Substitutions in a nanobody against an NAD-dependent epimerase/dehydratase domain

The nanobody covered a surface of helices, loops and short stretches of strand on its target, an NAD-dependent epimerase/dehydratase domain-containing protein. Basic side chains lay there alongside aromatic and aliphatic ones. All structures and effects described here came from prediction, and none was measured.

Target sequence: MDKARELGEEGVAGHAVPGDLSGPLSEATHLLISAGPDEGGDPMLKVLREEILRKAPQLEWAGYLSTTGVYGDHDGAWVDESTPLTPTTRRGALRVAAEAEWRSIPGLPLHIFRLAGIYGPGRGPFFKVRSGRARRIVKPGQVFSRIHVEDIAQVLAASIERPDPGAVYNLCDDDPAPPQDVIAYAAQLLGLPLPPEEDFETAEMTPMARSFYAESKRVRNRKIKTDLDVRLKYPTYREGLAALLAEETEKGAGD

Starting nanobody: EVQLVESGGGLVQPGGSLRLSCAASGYTDDIIEVGWYRQAPGKGREFVAAIESDGGKDYADSVKGRFTISRDNSKNTVYLQMNSLRAEDTAVYYCAAGRFFIDFDIYWGQGTQVTVSS

Predicted structure:
Amino acid sequence: MDKARELGEEGVAGHAVPGDLSGPLSEATHLLISAGPDEGGDPMLKVLREEILRKAPQLEWAGYLSTTGVYGDHDGAWVDESTPLTPTTRRGALRVAAEAEWRSIPGLPLHIFRLAGIYGPGRGPFFKVRSGRARRIVKPGQVFSRIHVEDIAQVLAASIERPDPGAVYNLCDDDPAPPQDVIAYAAQLLGLPLPPEEDFETAEMTPMARSFYAESKRVRNRKIKTDLDVRLKYPTYREGLAALLAEETEKGAGD
Amino acid sequence: EVQLVESGGGLVQPGGSLRLSCAASGYTDDIIEVGWYRQAPGKGREFVAAIESDGGKDYADSVKGRFTISRDNSKNTVYLQMNSLRAEDTAVYYCAAGRFFIDFDIYWGQGTQVTVSS
């Protein structure tokens, strides 16, 4: 996460690497945990549990980057931060357990941020569309929620300025949308033909890809607006992709 | 972009073993899954095994107990250890890497031939 690393340089530690981090943690006032769990649990807590336990009451702010996958499938229905956690995938279940593990640390001023699908520079559809590899895979009723990386940074900064230990925030834009519509819009912005349409039932897909399409839900983002006074810079994928393309053009044909 | 290079295929007797390697290069930071697929003559490409970035592994029923997928992150390489090989395992084996930004994206290697025959 580029923004997590950037915040670490400003006195916020965002480390996911096991090993020799006890020095930087001892001086930190803000902690951002961006590493996801594996089958053995949270990788930072496996290595640094005792240091974190000692430091937790002294921290001004702690943040855990989680995922909206903790909610599981809701057949396209809306979910919010009060929705029970019913993950439908192993990765979702691991994330629920990791949230609980971090929440159990006494005195830690923890804020949980449940990120929807992240996009932004280096994480967008334009290369795939330009190269001719993009597909518009259609599964009736499927939507994904998304969040631009700059809006993740905005929400984290707002939370640091308005701490509310114990809070949970969904981070997503206003427009949960079918992936094929987002791909189509990317092609439109590039002035390229629409990528081929494929039926989900016959499209070649890995087991993991199928697991993403097994969950359809619309994530509410009201809490970041009411509690953190956030105004999304990119309220929908349309604004986000337009800005991403403009940014790629400015940084040059060199890419 | 991601390039995948498979190696380790060849001719082997029934009951024998082979180890396939898939070396990834390019923009690999956001790969969430690497897997193996195979295509026998006259058949469609079928799933064999996959390993997720969190260490989770999946296998096709036809290979469970005989094949083991593993990863060496220091070399950006995924391995498929194939034991107790059978004639029906004969196929071109493809490495595939997946990532998810807007939707799922998959990259394929060129394939490596595995032939099991006496």
């Amino acid at each position: 996460m580029d923004k997590a690393r950037e915040l670490g340089e400003e006195g916020v530690a965002g480390h996911a690497v096991p090993g020799d981090l006890s020095g930087p943690l001892s001086e930190a006032t803000h902690l951002l945990i961006s590493a996801g769990p594996d089958e053995g649990g949270d990788p930072m807590l496996k290595v640094l549990r005792e240091e974190i336990l000692r430091k937790a009451p002294q921290l001004e702010w702690a943040g855990y980057l989680s995922t909206t996958g903790v909610y599981g499938d809701h057949d396209g229905a809306w979910v919010d931060e009060s929705t029970p956690l019913t993950p439908t995938t192993r990765r979702g279940a691991l994330r629920v357990a990791a949230e609980a593990e971090w929440r159990s640390i006494p005195g830690l001023p923890l804020h949980i941020f449940r990120l929807a699908g992240i996009y932004g520079p280096g994480r967008g559809p334009f290369f795939k569309v330009r190269s001719g590899r993009a597909r518009r895979i259609v599964k009736p009723g499927q939507v994904f929620s998304r969040i631009h990386v700059e809006d993740i940074a905005q929400v984290l900064a707002a939370s640091i300025e308005r701490p509310d230990p114990g809070a949970v925030y969904n981070l997503c834009d206003d427009d949960p949308a079918p992936p094929q519509d987002v791909i189509a819009y990317a092609a439109q912005l590039l002035g390229l033909p629409l990528p081929p349409e494929e039926d989900f039932e016959t499209a070649e897909m890995t087991p993991m890809a199928r697991s993403f399409y097994a969950e359809s839900k619309r994530v509410r983002n009201r809490k970041i607006k009411t509690d953190l006074d956030v105004r999304l810079k990119y309220p929908t994928y349309r604004e986000g992709l337009a800005a991403l393309l403009a940014e790629e053009t400015e940084k040059g044909a060199g890419d | 972009e991601v390039q995948l290079v498979e190696s380790g295929g060849g001719l082997v007797q029934p009951g024998g073993s082979l180890r396939l390697s898939c070396a990834a290069s390019g923009y690999t930071d956001d790969i969430i899954e690497v897997g193996w697929y195979r295509q026998a003559p006259g058949k469609g490409r079928e799933f064999v095994a996959a390993i997720e970035s969190d260490g989770g592994k999946d296998y096709a029923d036809s290979v469970k107990g005989r094949f083991t997928i593993s990863r060496d992150n220091s070399k950006n390489t995924v391995y498929l250890q194939m034991n107790s090989l059978r004639a029906e395992d004969t196929a071109v084996y493809y490495c595939a890497a997946g990532r998810f930004f807007i939707d799922f994206d998959i990259y394929w290697g060129q394939g490596t031939q595995v032939t099991v025959s006496s």

Numbering runs sequentially along each chain, with no antibody scheme. Each variant was compared with the parent sequence, meaning the best design up to that point.

With methionine in place of Gly56 in CDR2, predicted affinity decreased. The glycine had only grazed the target's Glu39 and Arg90, whereas methionine lay against Arg90, Arg91 and Leu94. However, salt bridges from binder Glu52 to target Arg90 and from binder Arg45 to target Glu204 disappeared, which may have outweighed the added packing.

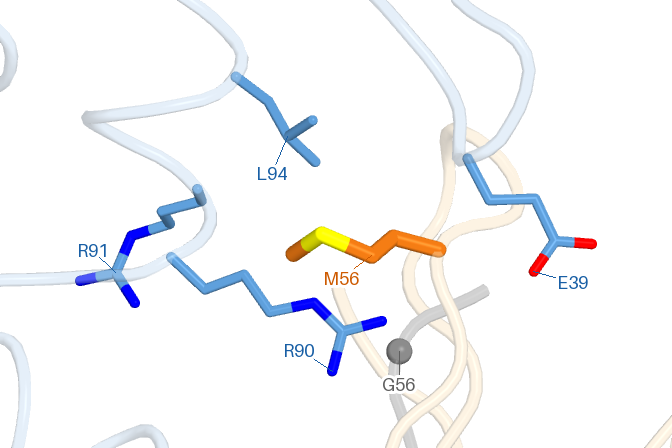
Methionine (orange) in place of Gly56 (gray), with target Glu39, Arg90, Arg91 and Leu94 in blue. These views use one predicted model apiece and draw its polar contacts as dashes; the text goes by what most predictions agree on, which may be fewer bonds.

When asparagine was engineered in place of Ile106 in CDR3, the modelled nanobody was an essentially unchanged partner. Contact with target Thr206 gave way to a backbone hydrogen bond with target Arg133, while binder Phe104 shifted toward target Met208 and Phe212. Gains and losses apparently balanced, and isoleucine stayed.

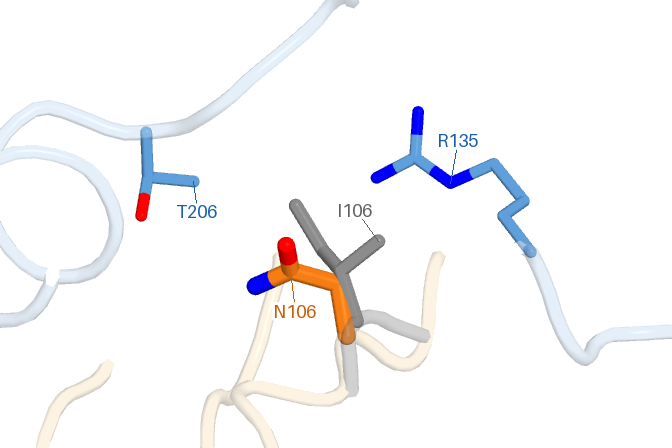
Asparagine in place of Ile106, with target Arg135 and Thr206.

With asparagine in place of Asp103 in CDR3, the computed interface became weaker. Both side chains touched target Ile183, but the neutral amide lost the salt bridge to target Lys128, and binder Asp105 also lost its bridge to target Arg133. Since the two residues are similar in shape, charge was probably what mattered.

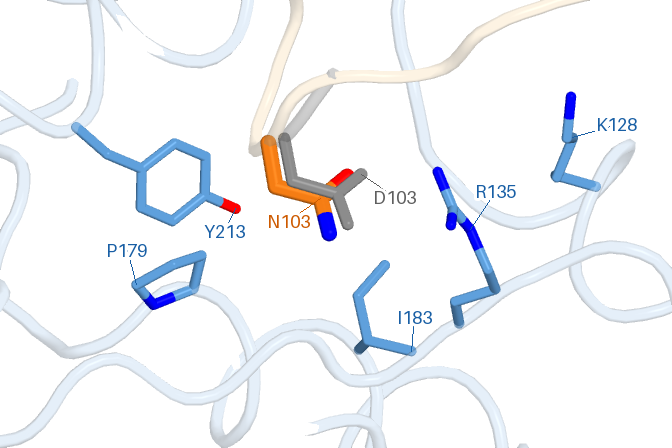
Asparagine in place of Asp103, with target Lys128, Arg135, Pro179, Ile183 and Tyr213.

Given phenylalanine in place of Tyr107 in CDR3, expected affinity stayed about level. The ring still rested against target Arg133 without the hydrogen bond, suggesting that the hydroxyl added little. The parent sequence kept tyrosine.

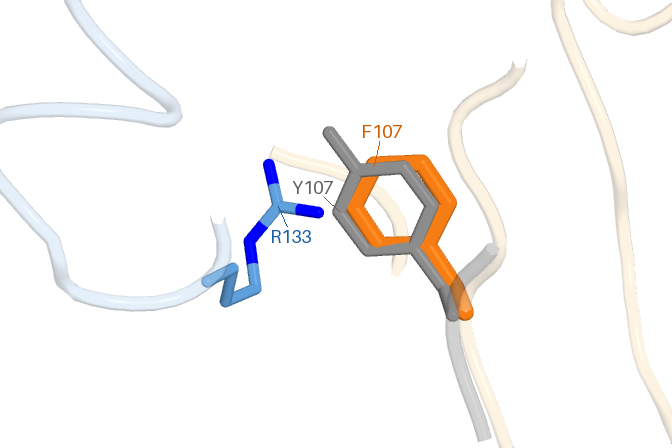
Phenylalanine in place of Tyr107, with target Arg133.

Putting leucine in place of Phe100 in CDR3 made the nanobody a looser partner in the prediction. Phenylalanine had touched both Phe144 and Phe212 of the target, while leucine reached only Phe212. Spanning these aromatic side chains seemed to take the larger, flat ring.

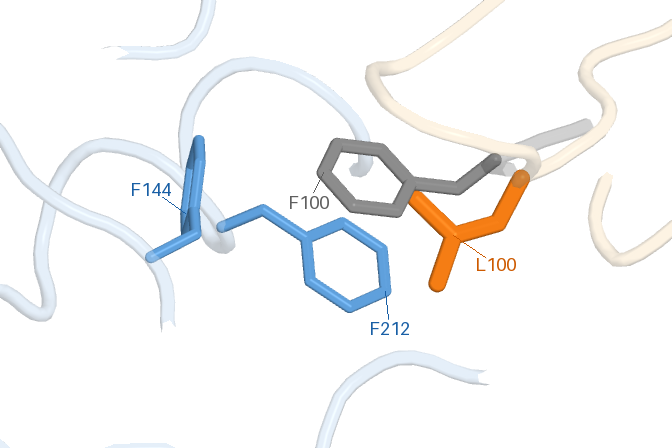
Leucine in place of Phe100, with target Phe144 and Phe212.

With proline in place of Phe104 in CDR3, the modelled interface became stronger. Phenylalanine had lain against target Thr206 and Ala209; proline kept Ala209 and nestled among Phe144, Phe212 and Tyr213. New backbone hydrogen bonds also linked binder Asp54 and Gly56 to target Glu39, and binder Ile106 to target Arg133. Proline's compact ring often sits well against aromatics, and it may also have stiffened the loop. This variant became the parent sequence.

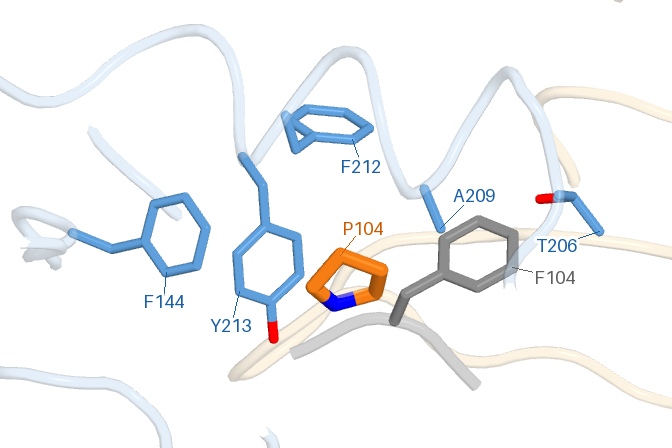
Proline in place of Phe104, with target Phe144, Thr206, Ala209, Phe212 and Tyr213.

With valine in place of Gly98 in CDR3, predicted affinity increased. Glycine had scarcely reached target Met208, whereas valine made proper contact, plausibly filling a gap beside that hydrophobic side chain. Binder Glu52 also came against Met208, and binder Phe101 against target Gly124. Valine was carried forward alongside Pro104.

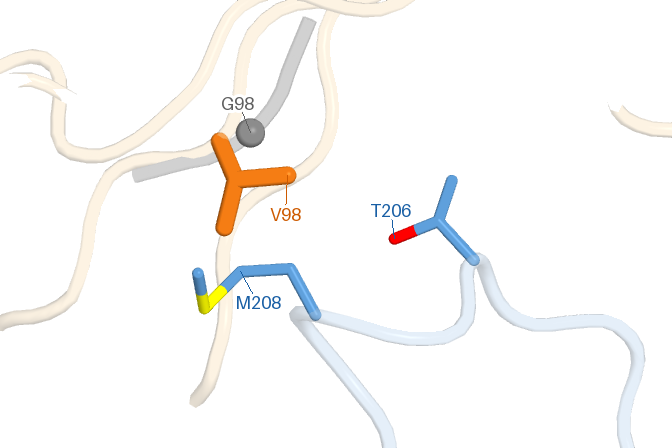
Valine in place of Gly98, with target Thr206 and Met208.

Engineering methionine in place of Ile32 in CDR1 left the nanobody much the same partner in the model. Either side chain contacted target Met208 and Phe212, so this spot appeared to accept both branched and unbranched hydrophobic shapes. Isoleucine was retained.

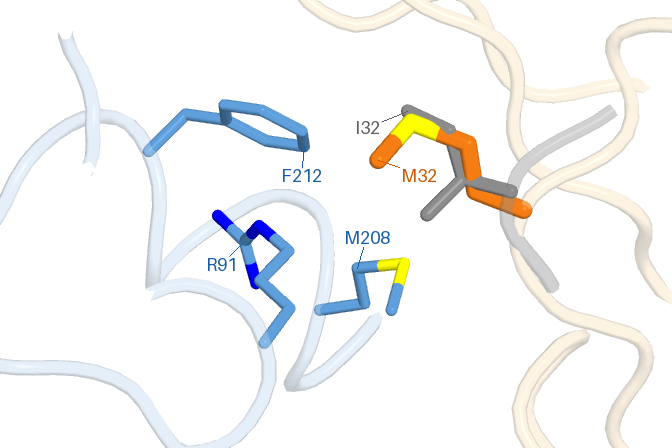
Methionine in place of Ile32, with target Arg91, Met208 and Phe212.

With valine in place of Ile102 in CDR3, the computed interface became neither stronger nor weaker. The shorter side chain held on to target Pro125 and Val182 but let go of Tyr119 and Ile183. A backbone hydrogen bond to target Arg146 and contact between binder Val98 and target Ala209 may have compensated. The substitution was not kept.

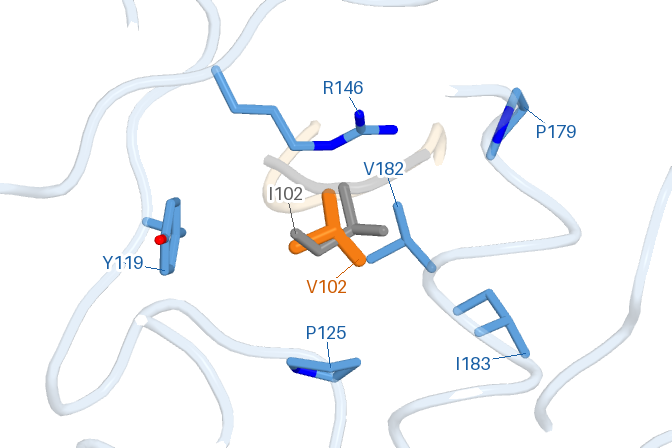
Valine in place of Ile102, with target Tyr119, Pro125, Arg146, Pro179, Val182 and Ile183.

Given tyrosine in place of Pro104, expected affinity fell sharply. Tyrosine hydrogen-bonded with target Lys128, Arg135 and the Glu204 backbone, and touched Ile137, Met205 and Ala209. Yet it abandoned the target's Phe144, Phe212 and Tyr213, which the original phenylalanine had also missed. A large ring here seemed unable to take proline's seat, and the new polar contacts did not make up for it.

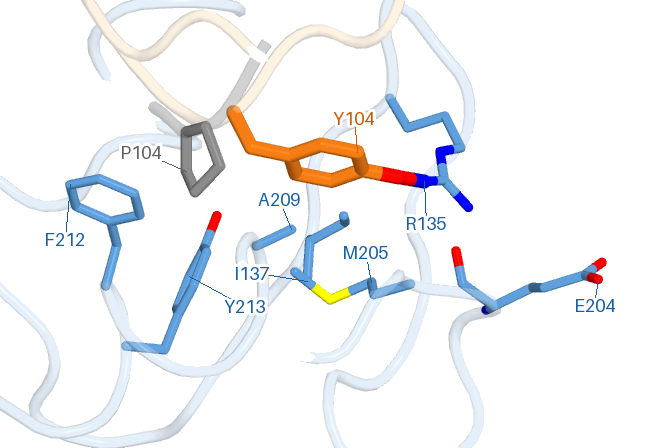
Tyrosine in place of Pro104, with target Arg135, Ile137, Glu204, Met205, Ala209, Phe212 and Tyr213.

When lysine was engineered in place of Gly56, the nanobody was predicted to be a tighter partner. Lysine lay along target Arg90, which glycine had only brushed, and binder Val98 gained contact with target Ala209. The contacts did not really explain the gain, since lysine brought like charges together and methionine had also reached Arg90. Unlike the earlier methionine variant, though, this one lost no salt bridges. Lys56 joined the parent sequence.

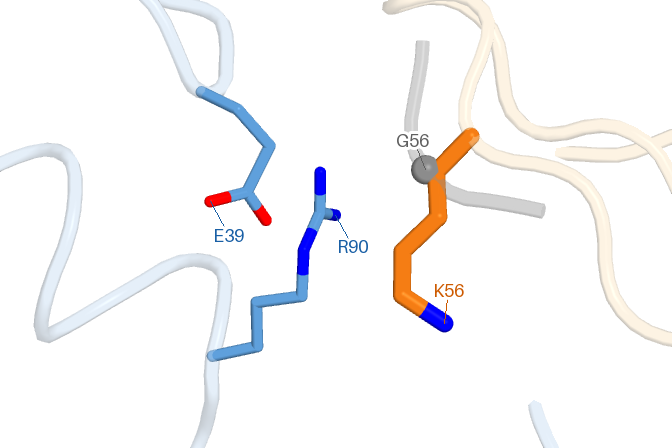
Lysine in place of Gly56, with target Glu39 and Arg90.

With tryptophan in place of Asp105 in CDR3, the modelled interface became weaker. Aspartate had formed salt bridges with target Lys128 and Arg133; tryptophan merely lay against them and Ala134. The bridge from binder Arg45 to target Glu204 went too. A broad neutral ring was apparently a poor trade for a carboxylate between basic residues.

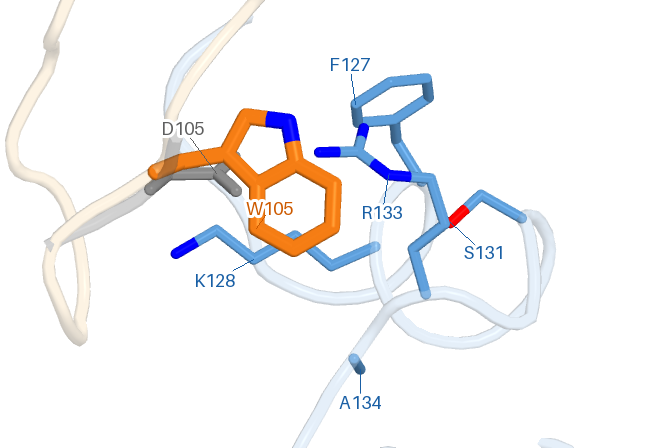
Tryptophan in place of Asp105, with target Phe127, Lys128, Ser131, Arg133 and Ala134.

With glycine in place of Phe101 in CDR3, predicted affinity dropped steeply. The ring had covered target Arg123 and Gly124, while glycine only skimmed Gly117 and Ile118. Binder Ile102 picked up contacts with target Arg146 and Leu241, but binder Pro104 slipped off target Ala209. Removing the ring probably both left a gap and loosened the loop.

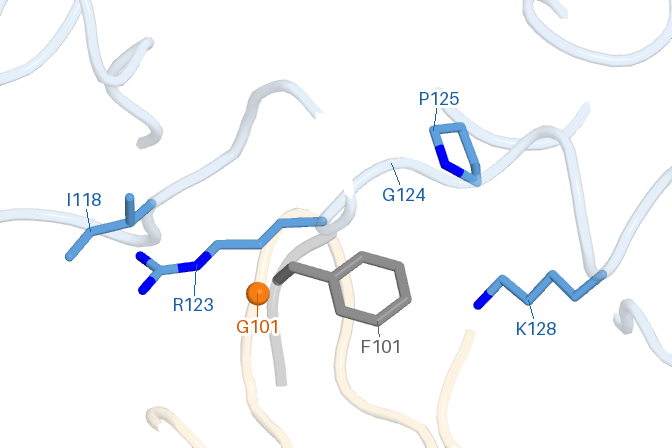
Glycine in place of Phe101, with target Ile118, Arg123, Gly124, Pro125 and Lys128.

Engineering arginine in place of Glu52 in CDR2 gave a looser partner in the calculation. Contact with target Met208 survived, but the salt bridge to target Arg90 became a close approach of positive charges, the likely cause. Binder Arg99 also lost its hydrogen bond to the backbone of target Gly122.

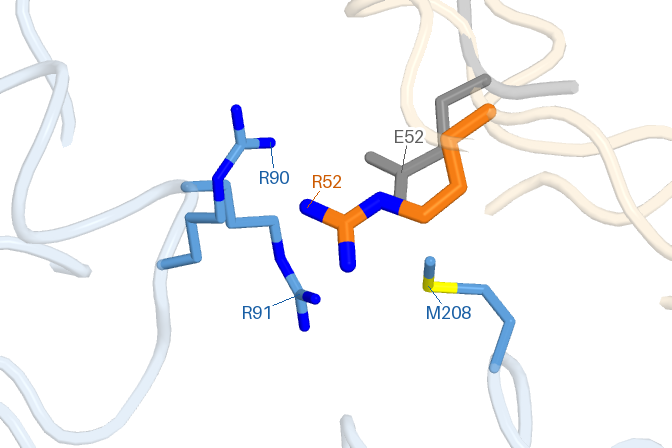
Arginine in place of Glu52, with target Arg90, Arg91 and Met208.

The best design overall carried lysine in place of Gly56, valine in place of Gly98 and proline in place of Phe104. Its interface was confidently modelled, and its predicted binding was far better than that of the starting nanobody.

Final nanobody: EVQLVESGGGLVQPGGSLRLSCAASGYTDDIIEVGWYRQAPGKGREFVAAIESDGKKDYADSVKGRFTISRDNSKNTVYLQMNSLRAEDTAVYYCAAVRFFIDPDIYWGQGTQVTVSS

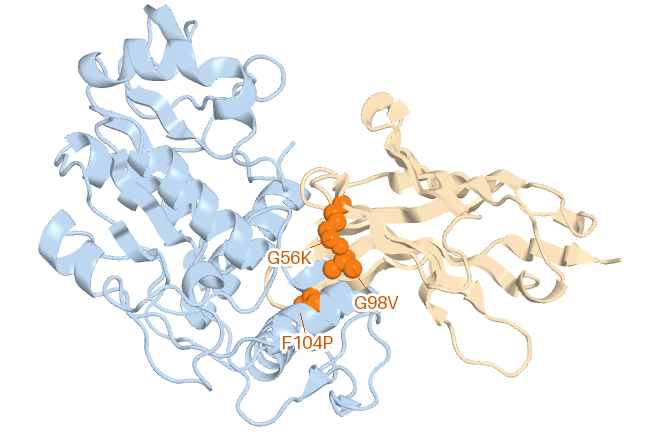
The final complex, with the target in pale blue, the binder in pale orange and the side chains that differ from the start as orange spheres.

The predictions favored a binder whose CDR3 fitted closely against the target's hydrophobic residues: an aromatic ring at 100 for Phe144 and Phe212, a compact proline at 104 for that same cluster and Tyr213, and valine at 98 for Met208. They also favored the ring at binder position 101 over target Arg123 and Gly124, and acidic side chains at 52, 103 and 105, facing target Arg90, Lys128 and Arg133. Lysine was preferred at binder position 56 for unclear reasons, while 32, 102, 106 and 107 tolerated the substitutions tried. The changes to avoid, according to the predictions, were neutralizing or reversing those acids, shrinking the rings at 100 or 101, and placing methionine at 56 or a bulky aromatic at 104.